The binder covers a patch of β-strands and adjoining loops on an alpha-1,2-mannosidase family domain protein from Mycobacterium, where aromatic and aliphatic side chains lie among small polar ones. All structures here are modelled, and the effects on binding are predicted from those models rather than measured.

Target sequence: MTVNVPRPIVTIAPGTTGTVTLDAQRMIDGAGDYTITGMSTAGGITVAPVSGRFANDGSASVNVAITVSQAVPEEYYLVYLTTTVGESNRSSVVLVVVMDMESYG

Starting binder, 81 residues: GKTKIFFRKEYDLKDDEDLSSSDELKLKIFEDLQSALREAIKELKKEKGKKPRLVSLDFVETVDDGVKTVEMEMVFEDDDN

The binder meets this patch with its second helix, its second strand and the loop between them. In the helix, F30 lies across target S40, T41 and L78 to Y80, while R38 forms a salt bridge with target E75. The loop rests against target Y76, I9 and L95. In the strand, L57 and F59 cover target S91 to V94, and E61 hydrogen-bonds to target Y80 and S91. Each trial edits the baseline, meaning the best binder so far.

## Trial 1

The sequence containing L37->A + F59->Y + E61->D is predicted to bind the target more loosely. In the helix, alanine hardly reaches target L78. In the strand, tyrosine keeps target Y80 and V93 but loses S91 and S92, and the shorter aspartate gives up the hydrogen bonds to target Y80 and S91. Any of these losses could contribute, and the starting design remains the baseline.

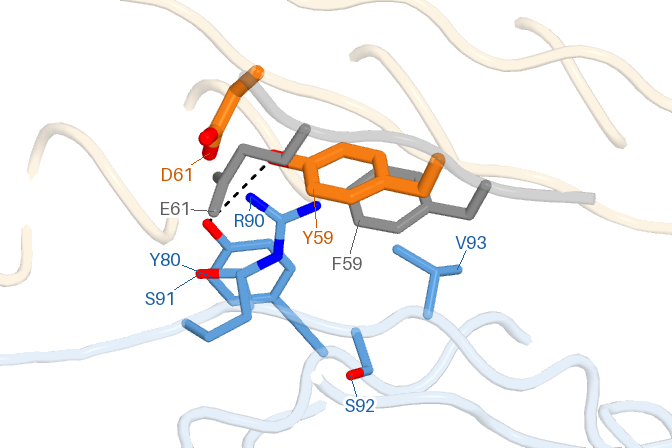
F59->Y and E61->D near target Y80 and R90 to V93, with old side chains gray, new ones orange and target residues blue. In every panel, a dashed line is a polar contact in that particular model; the text goes by what most predictions agree on, which may be fewer bonds.

## Trial 2

In this binder, I29->L + R38->L + F59->M is expected to reduce binding. Helix position 29 only grazes target Y80 either way. Leucine at 38 still touches target E75, but cannot make arginine's salt bridge or its hydrogen bond to the target Y76 backbone. Methionine at 59 keeps only target V93 from the ring's footprint. The edits are dropped.

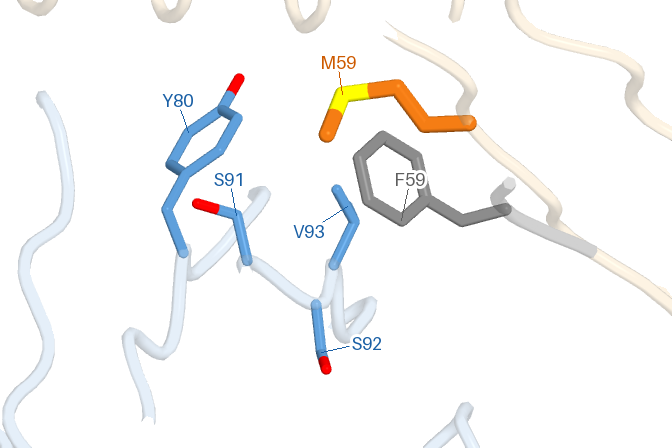
F59->M beside target Y80, S91, S92 and V93.

## Trial 3

With K26->R + E31->S + F59->H, the predicted hold on the target is tighter. Arginine in the helix keeps target Y80 and also reaches T82, while position 31 has no stable contact before or after. Histidine retains target S92 and V93 but leaves Y80, which binder L33 and E61 now lie against; E61 loses its bond to target S91. Arginine's reach may help, though no edit is isolated. All three enter the baseline.

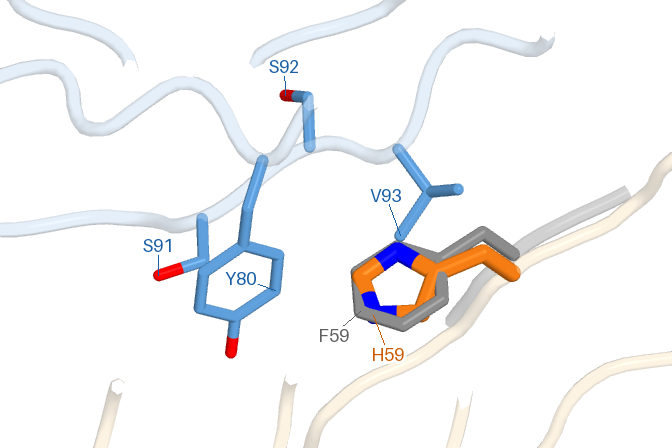
F59->H beside target Y80, S91, S92 and V93.

## Trial 4

Variant F30->W + P52->I + E61->V is predicted to lower affinity sharply. It cannot be placed reliably on the target, so its contacts are unknown. Tryptophan may crowd the site around target L78 and Y80, replacing proline may loosen a loop whose backbone bonds to target Y76, and valine cannot reproduce glutamate's hydrogen bond to target Y80. The baseline stands.

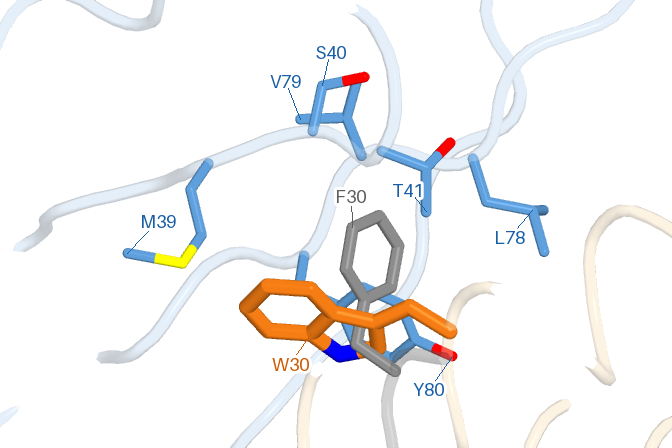
F30->W with target M39 to T41 and L78 to Y80.

## Trial 5

The sequence containing L33->V + L37->I + L54->M binds far more loosely in the prediction and is discarded. In the baseline, binder L33 meets target Y80, L37 meets target L78 and L95, and L54 in the loop meets target I9, Y76 and L95. The replacements are all hydrophobic, yet no dependable complex emerges. Shape may matter here, and β-branched valine and isoleucine also suit a helix less well than leucine.

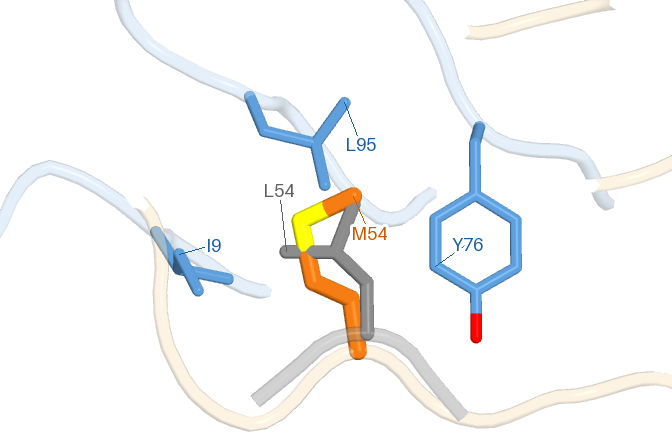
L54->M with target I9, Y76 and L95.

## Trial 6

On its own, I29->L is expected to reduce binding. In this baseline the helix isoleucine rests against target Y80, whereas leucine makes no lasting contact. The two are the same size, so the position of the branch probably determines whether the side chain meets the ring. Isoleucine stays.

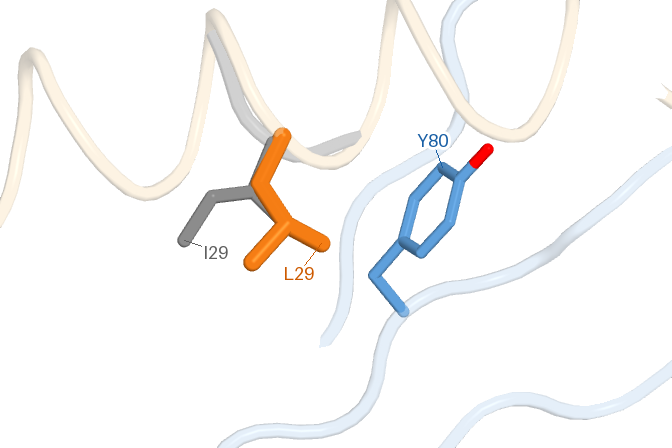
I29->L next to target Y80.

## Trial 7

After R38->L + S56->H + L57->F, the modelled hold is looser. Position 38 has no stable contact in either the baseline or the variant, and strand position 56 only brushes target I9. Phenylalanine at 57 adds target P8, I9 and L78 to leucine's V93 and L95, but binder L33 loses target Y80. The ring may nudge the helix away; either way, its wider footprint does not secure a gain, and the edits are dropped.

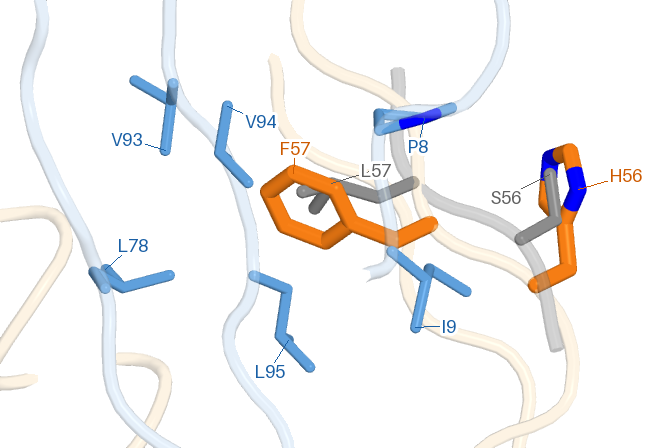
L57->F and S56->H with target P8, I9, L78 and V93 to L95.

## Trial 8

Variant L27->Y + L33->A + M72->L has much lower predicted affinity and is set aside. Tyrosine in the helix adds target T41 to M39, but alanine scarcely reaches target Y80. Position 72, in the third strand, moves from target L78 to V93. Binder R26 also loses target Y80, and L57 and H59 shed contacts. Thinner cover over target L78 and Y80 plausibly outweighs the gains, which include a hydrogen bond from binder Q34 to the target Y76 backbone.

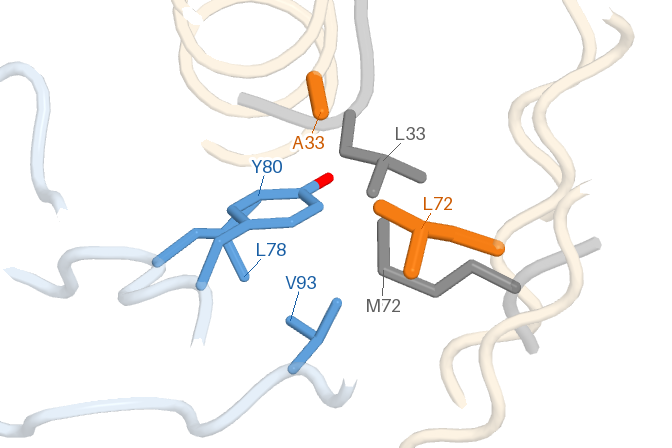
L33->A and M72->L with target L78, Y80 and V93.

## Trial 9

The sequence containing S56->D is predicted to bind about as tightly as the baseline. Serine skims target I9, and aspartate skims P8 and I9. This strand position seems peripheral enough to tolerate a charge without benefiting from it. The edit is not kept.

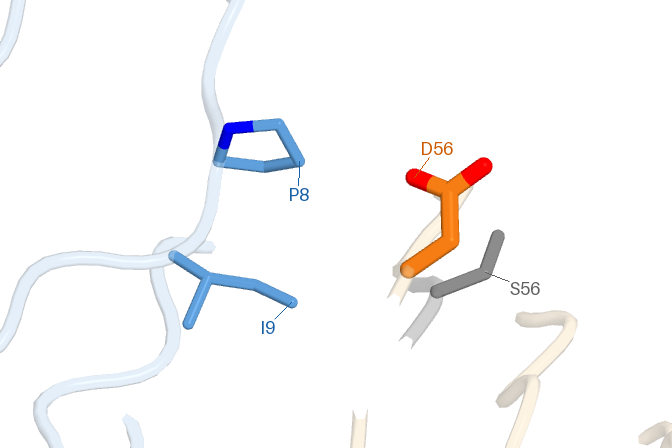
S56->D near target P8 and I9.

## Trial 10

In this binder, E61->D reduces computed binding. Glutamate both hydrogen-bonds to target Y80 and lies against it, while aspartate, a methylene shorter, only grazes target Y80 and S91. The charge is unchanged, so reach is the likely issue, and new contacts from binder L57 and H59 do not compensate. This edit may also account for part of the loss in trial 1. Glutamate stays.

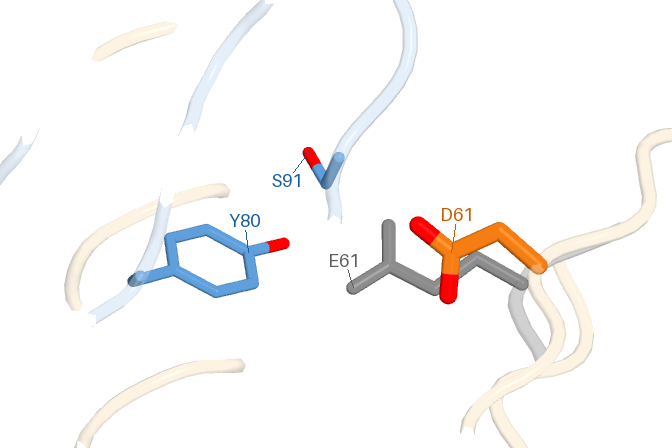
E61->D with target Y80 and S91.

## Trial 11

With R26->K + F30->Y + L33->M, the predicted hold is looser. Lysine trades target T82 for M39, and methionine adds target V93 to Y80. Tyrosine hydrogen-bonds to target S40 and the backbones of T41 and L78, but loses M39 and V79. Binder I29 and L37 also lose target Y80 and L95, respectively. The new bonds may not repay the cost of burying a hydroxyl and disturbing nonpolar contacts. None of the edits is kept.

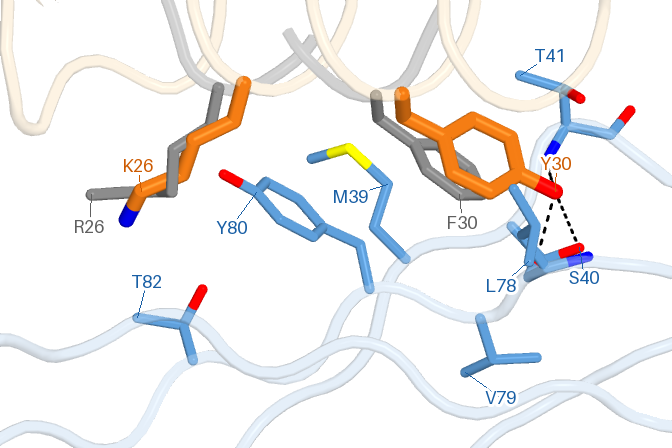
F30->Y and R26->K with target M39 to T41, L78 to Y80 and T82.

## Trial 12

Variant F30->I is predicted to enhance affinity. Isoleucine keeps target M39, L78 and Y80 while giving up S40, T41 and V79. Binder Q34 gains a hydrogen bond to the target Y76 backbone, D23 reaches target M39 and L57 reaches target V94, although L33 loses target Y80 and L37 loses target L95. A compact nonpolar side chain may let the helix settle better than a ring does. This becomes the baseline.

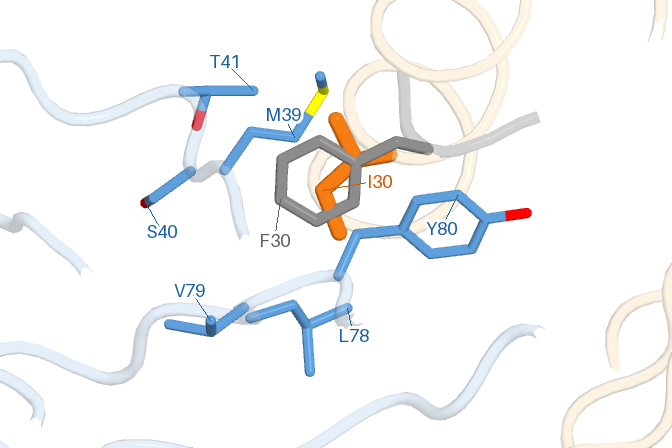
F30->I with target M39 to T41 and L78 to Y80.

## Trial 13

The sequence containing K68->R binds with essentially unchanged predicted strength. From the third strand, lysine just brushes target Y80, and arginine brushes Y80 and S91. Both are long, positively charged and apparently too marginal to matter, so the baseline keeps lysine.

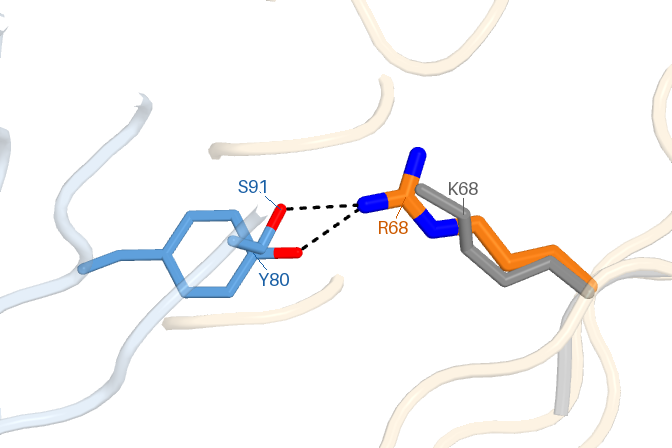
K68->R near target Y80 and S91.

## Trial 14

In this binder, L33->I is expected to reduce binding. Isoleucine sits firmly against target L78, which leucine only grazes, but binder L37 and M72 both lose that residue and L57 loses target L95. The branched side chain seems to displace its neighbours, at a cost that a new hydrogen bond from binder Q34 to target T41 does not offset. Leucine stays.

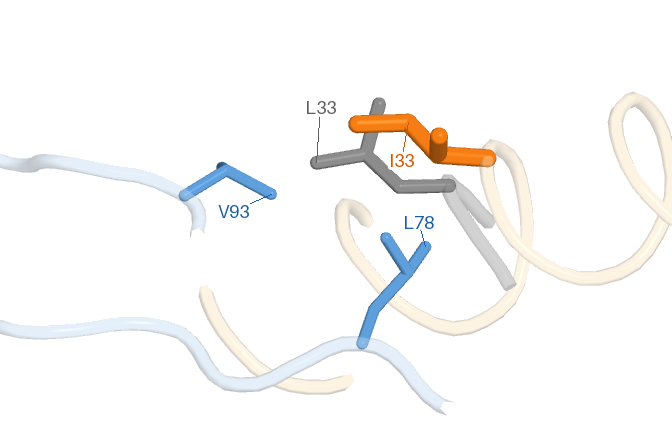
L33->I with target L78 and V93.

## Trial 15

After K42->A + H59->F + V60->N, the modelled hold is neither tighter nor looser. Positions 42 and 60 stay clear of the target. Phenylalanine adds target Y80 to histidine's S91, S92 and V93, while binder E61 no longer lies against Y80. That may be an even exchange, suggesting that either ring serves at 59. The baseline is unchanged.

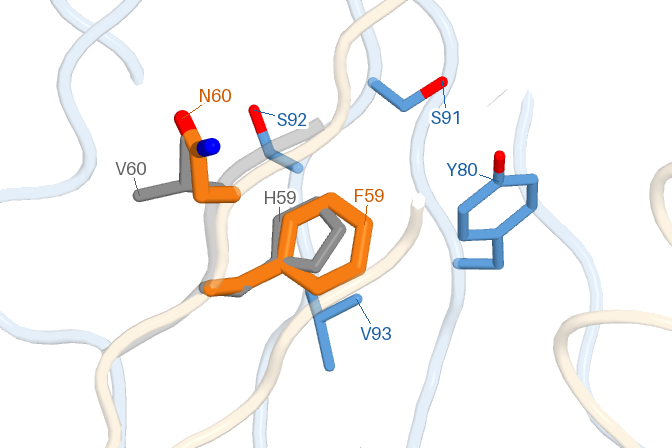
H59->F and V60->N with target Y80 and S91 to V93.

## Trial 16

Variant L37->V + L54->A + E61->R is predicted to lose much of its affinity and is rejected. No trustworthy binding arrangement emerges. The edits shrink the leucines that cover target Y76, L78 and L95 and reverse the charge of the residue bonded to target Y80. Each is a plausible cause, but their effects cannot be separated.

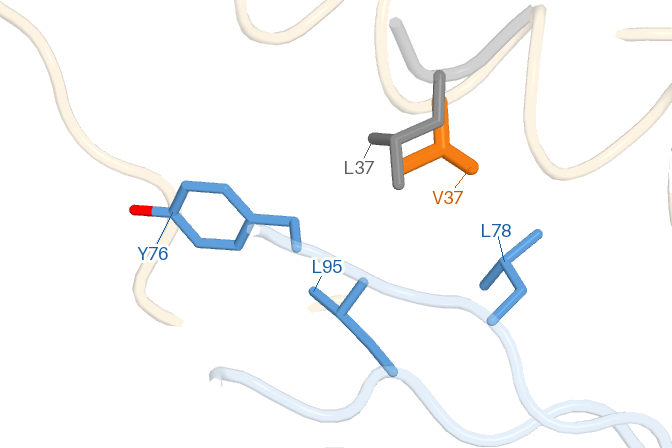
L37->V with target Y76, L78 and L95.

## Trial 17

The sequence containing D23->Q + R53->E + V55->I is predicted to bind about as tightly as before. Glutamine in the helix eases away from target M39, and binder L57 loses target L95. Loop position 53 and strand position 55 still only skim target Y76 and I9, respectively, which may be why even a charge reversal at 53 is tolerated. The edits are not carried forward.

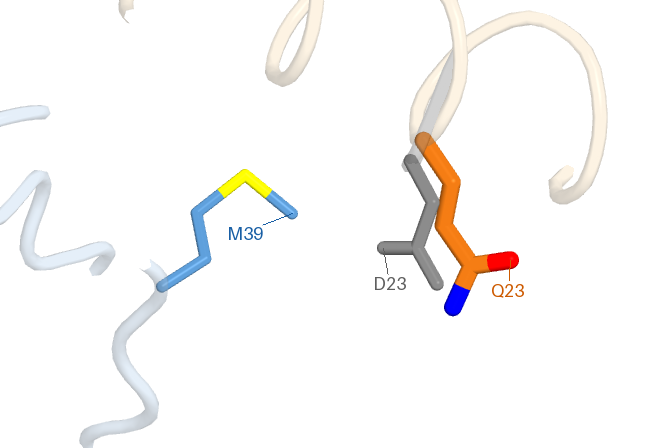
D23->Q near target M39.

## Trial 18

In this binder, S56->V does not appreciably alter computed binding. Valine is nonpolar and suits a strand, but it engages target I9 no more closely than serine does. As with aspartate, there seems to be little for this side chain to gain, and serine is retained.

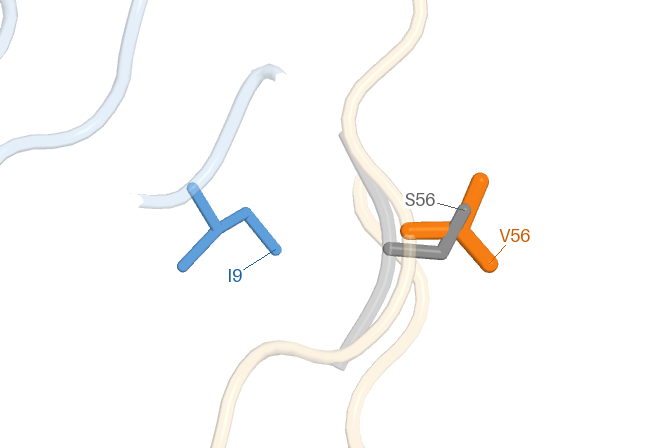
S56->V near target I9.

## Trial 19

With L54->I + V55->I + S56->G, the predicted hold is tighter. Isoleucine at 54 meets target Y76 and L95 just as leucine does, positions 55 and 56 remain at the fringe of target I9, and binder D23 loses target M39. These contacts do not explain the gain. A subtle change in how the loop joins the strand is possible, but no single edit can be credited. All three are kept.

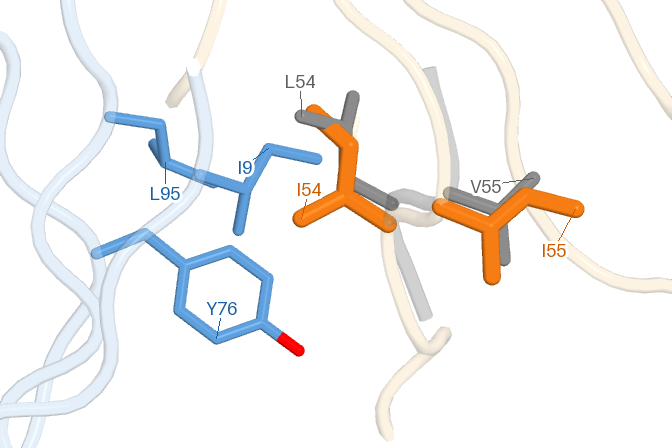
L54->I and V55->I with target I9, Y76 and L95.

## What the predictions favor

The best design carries K26->R + F30->I + E31->S + L54->I + V55->I + S56->G + F59->H. It has a confidently modelled interface and is predicted to bind far better than the start.

Final sequence: GKTKIFFRKEYDLKDDEDLSSSDELRLKIISDLQSALREAIKELKKEKGKKPRIIGLDHVETVDDGVKTVEMEMVFEDDDN

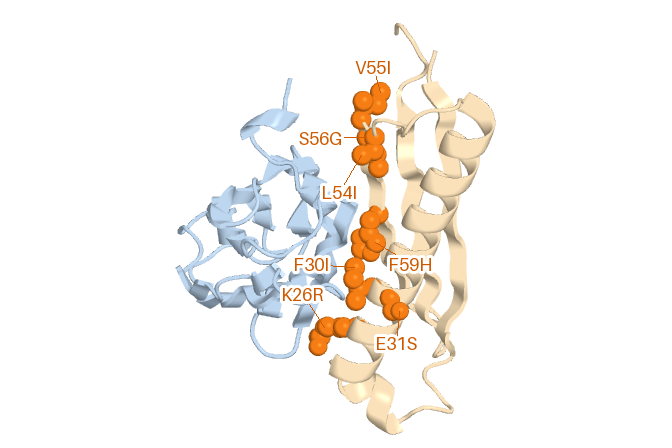
The final complex, with the target pale blue, the binder pale orange and side chains that differ from the start as orange spheres.

The predictions favor close nonpolar cover of target Y76, L78, Y80, V93 and L95, edged by hydrogen bonds. Around target Y80, single edits support isoleucine at binder position 29, compact isoleucine over phenylalanine at 30, and glutamate's reach at 61. Leucine at 33 appears to leave room for binder L37 and M72 on target L78.

Other preferences are less certain, since they rest on grouped edits or modelled contacts. Binder R26 hydrogen-bonds to target T82, and Q34 to the backbone of target Y76 and L78. Binder I41, K51 and P52 gather around target Y76, with proline contributing a backbone hydrogen bond. Position 54 suits isoleucine or leucine against target Y76 and L95, 57 suits leucine along target V93 to L95, and 59 accepts histidine or phenylalanine over target S91 to V93. Peripheral positions 53, 56 and 68 appear tolerant.

The predictions argue against shortening E61 or changing the branching at 29 and 33. More tentatively, they disfavor shrinking the leucines at 33, 37 and 54 or putting larger rings at 30 and 57. On this surface, an added contact can cost more than it brings if it unseats the neighbouring side chains.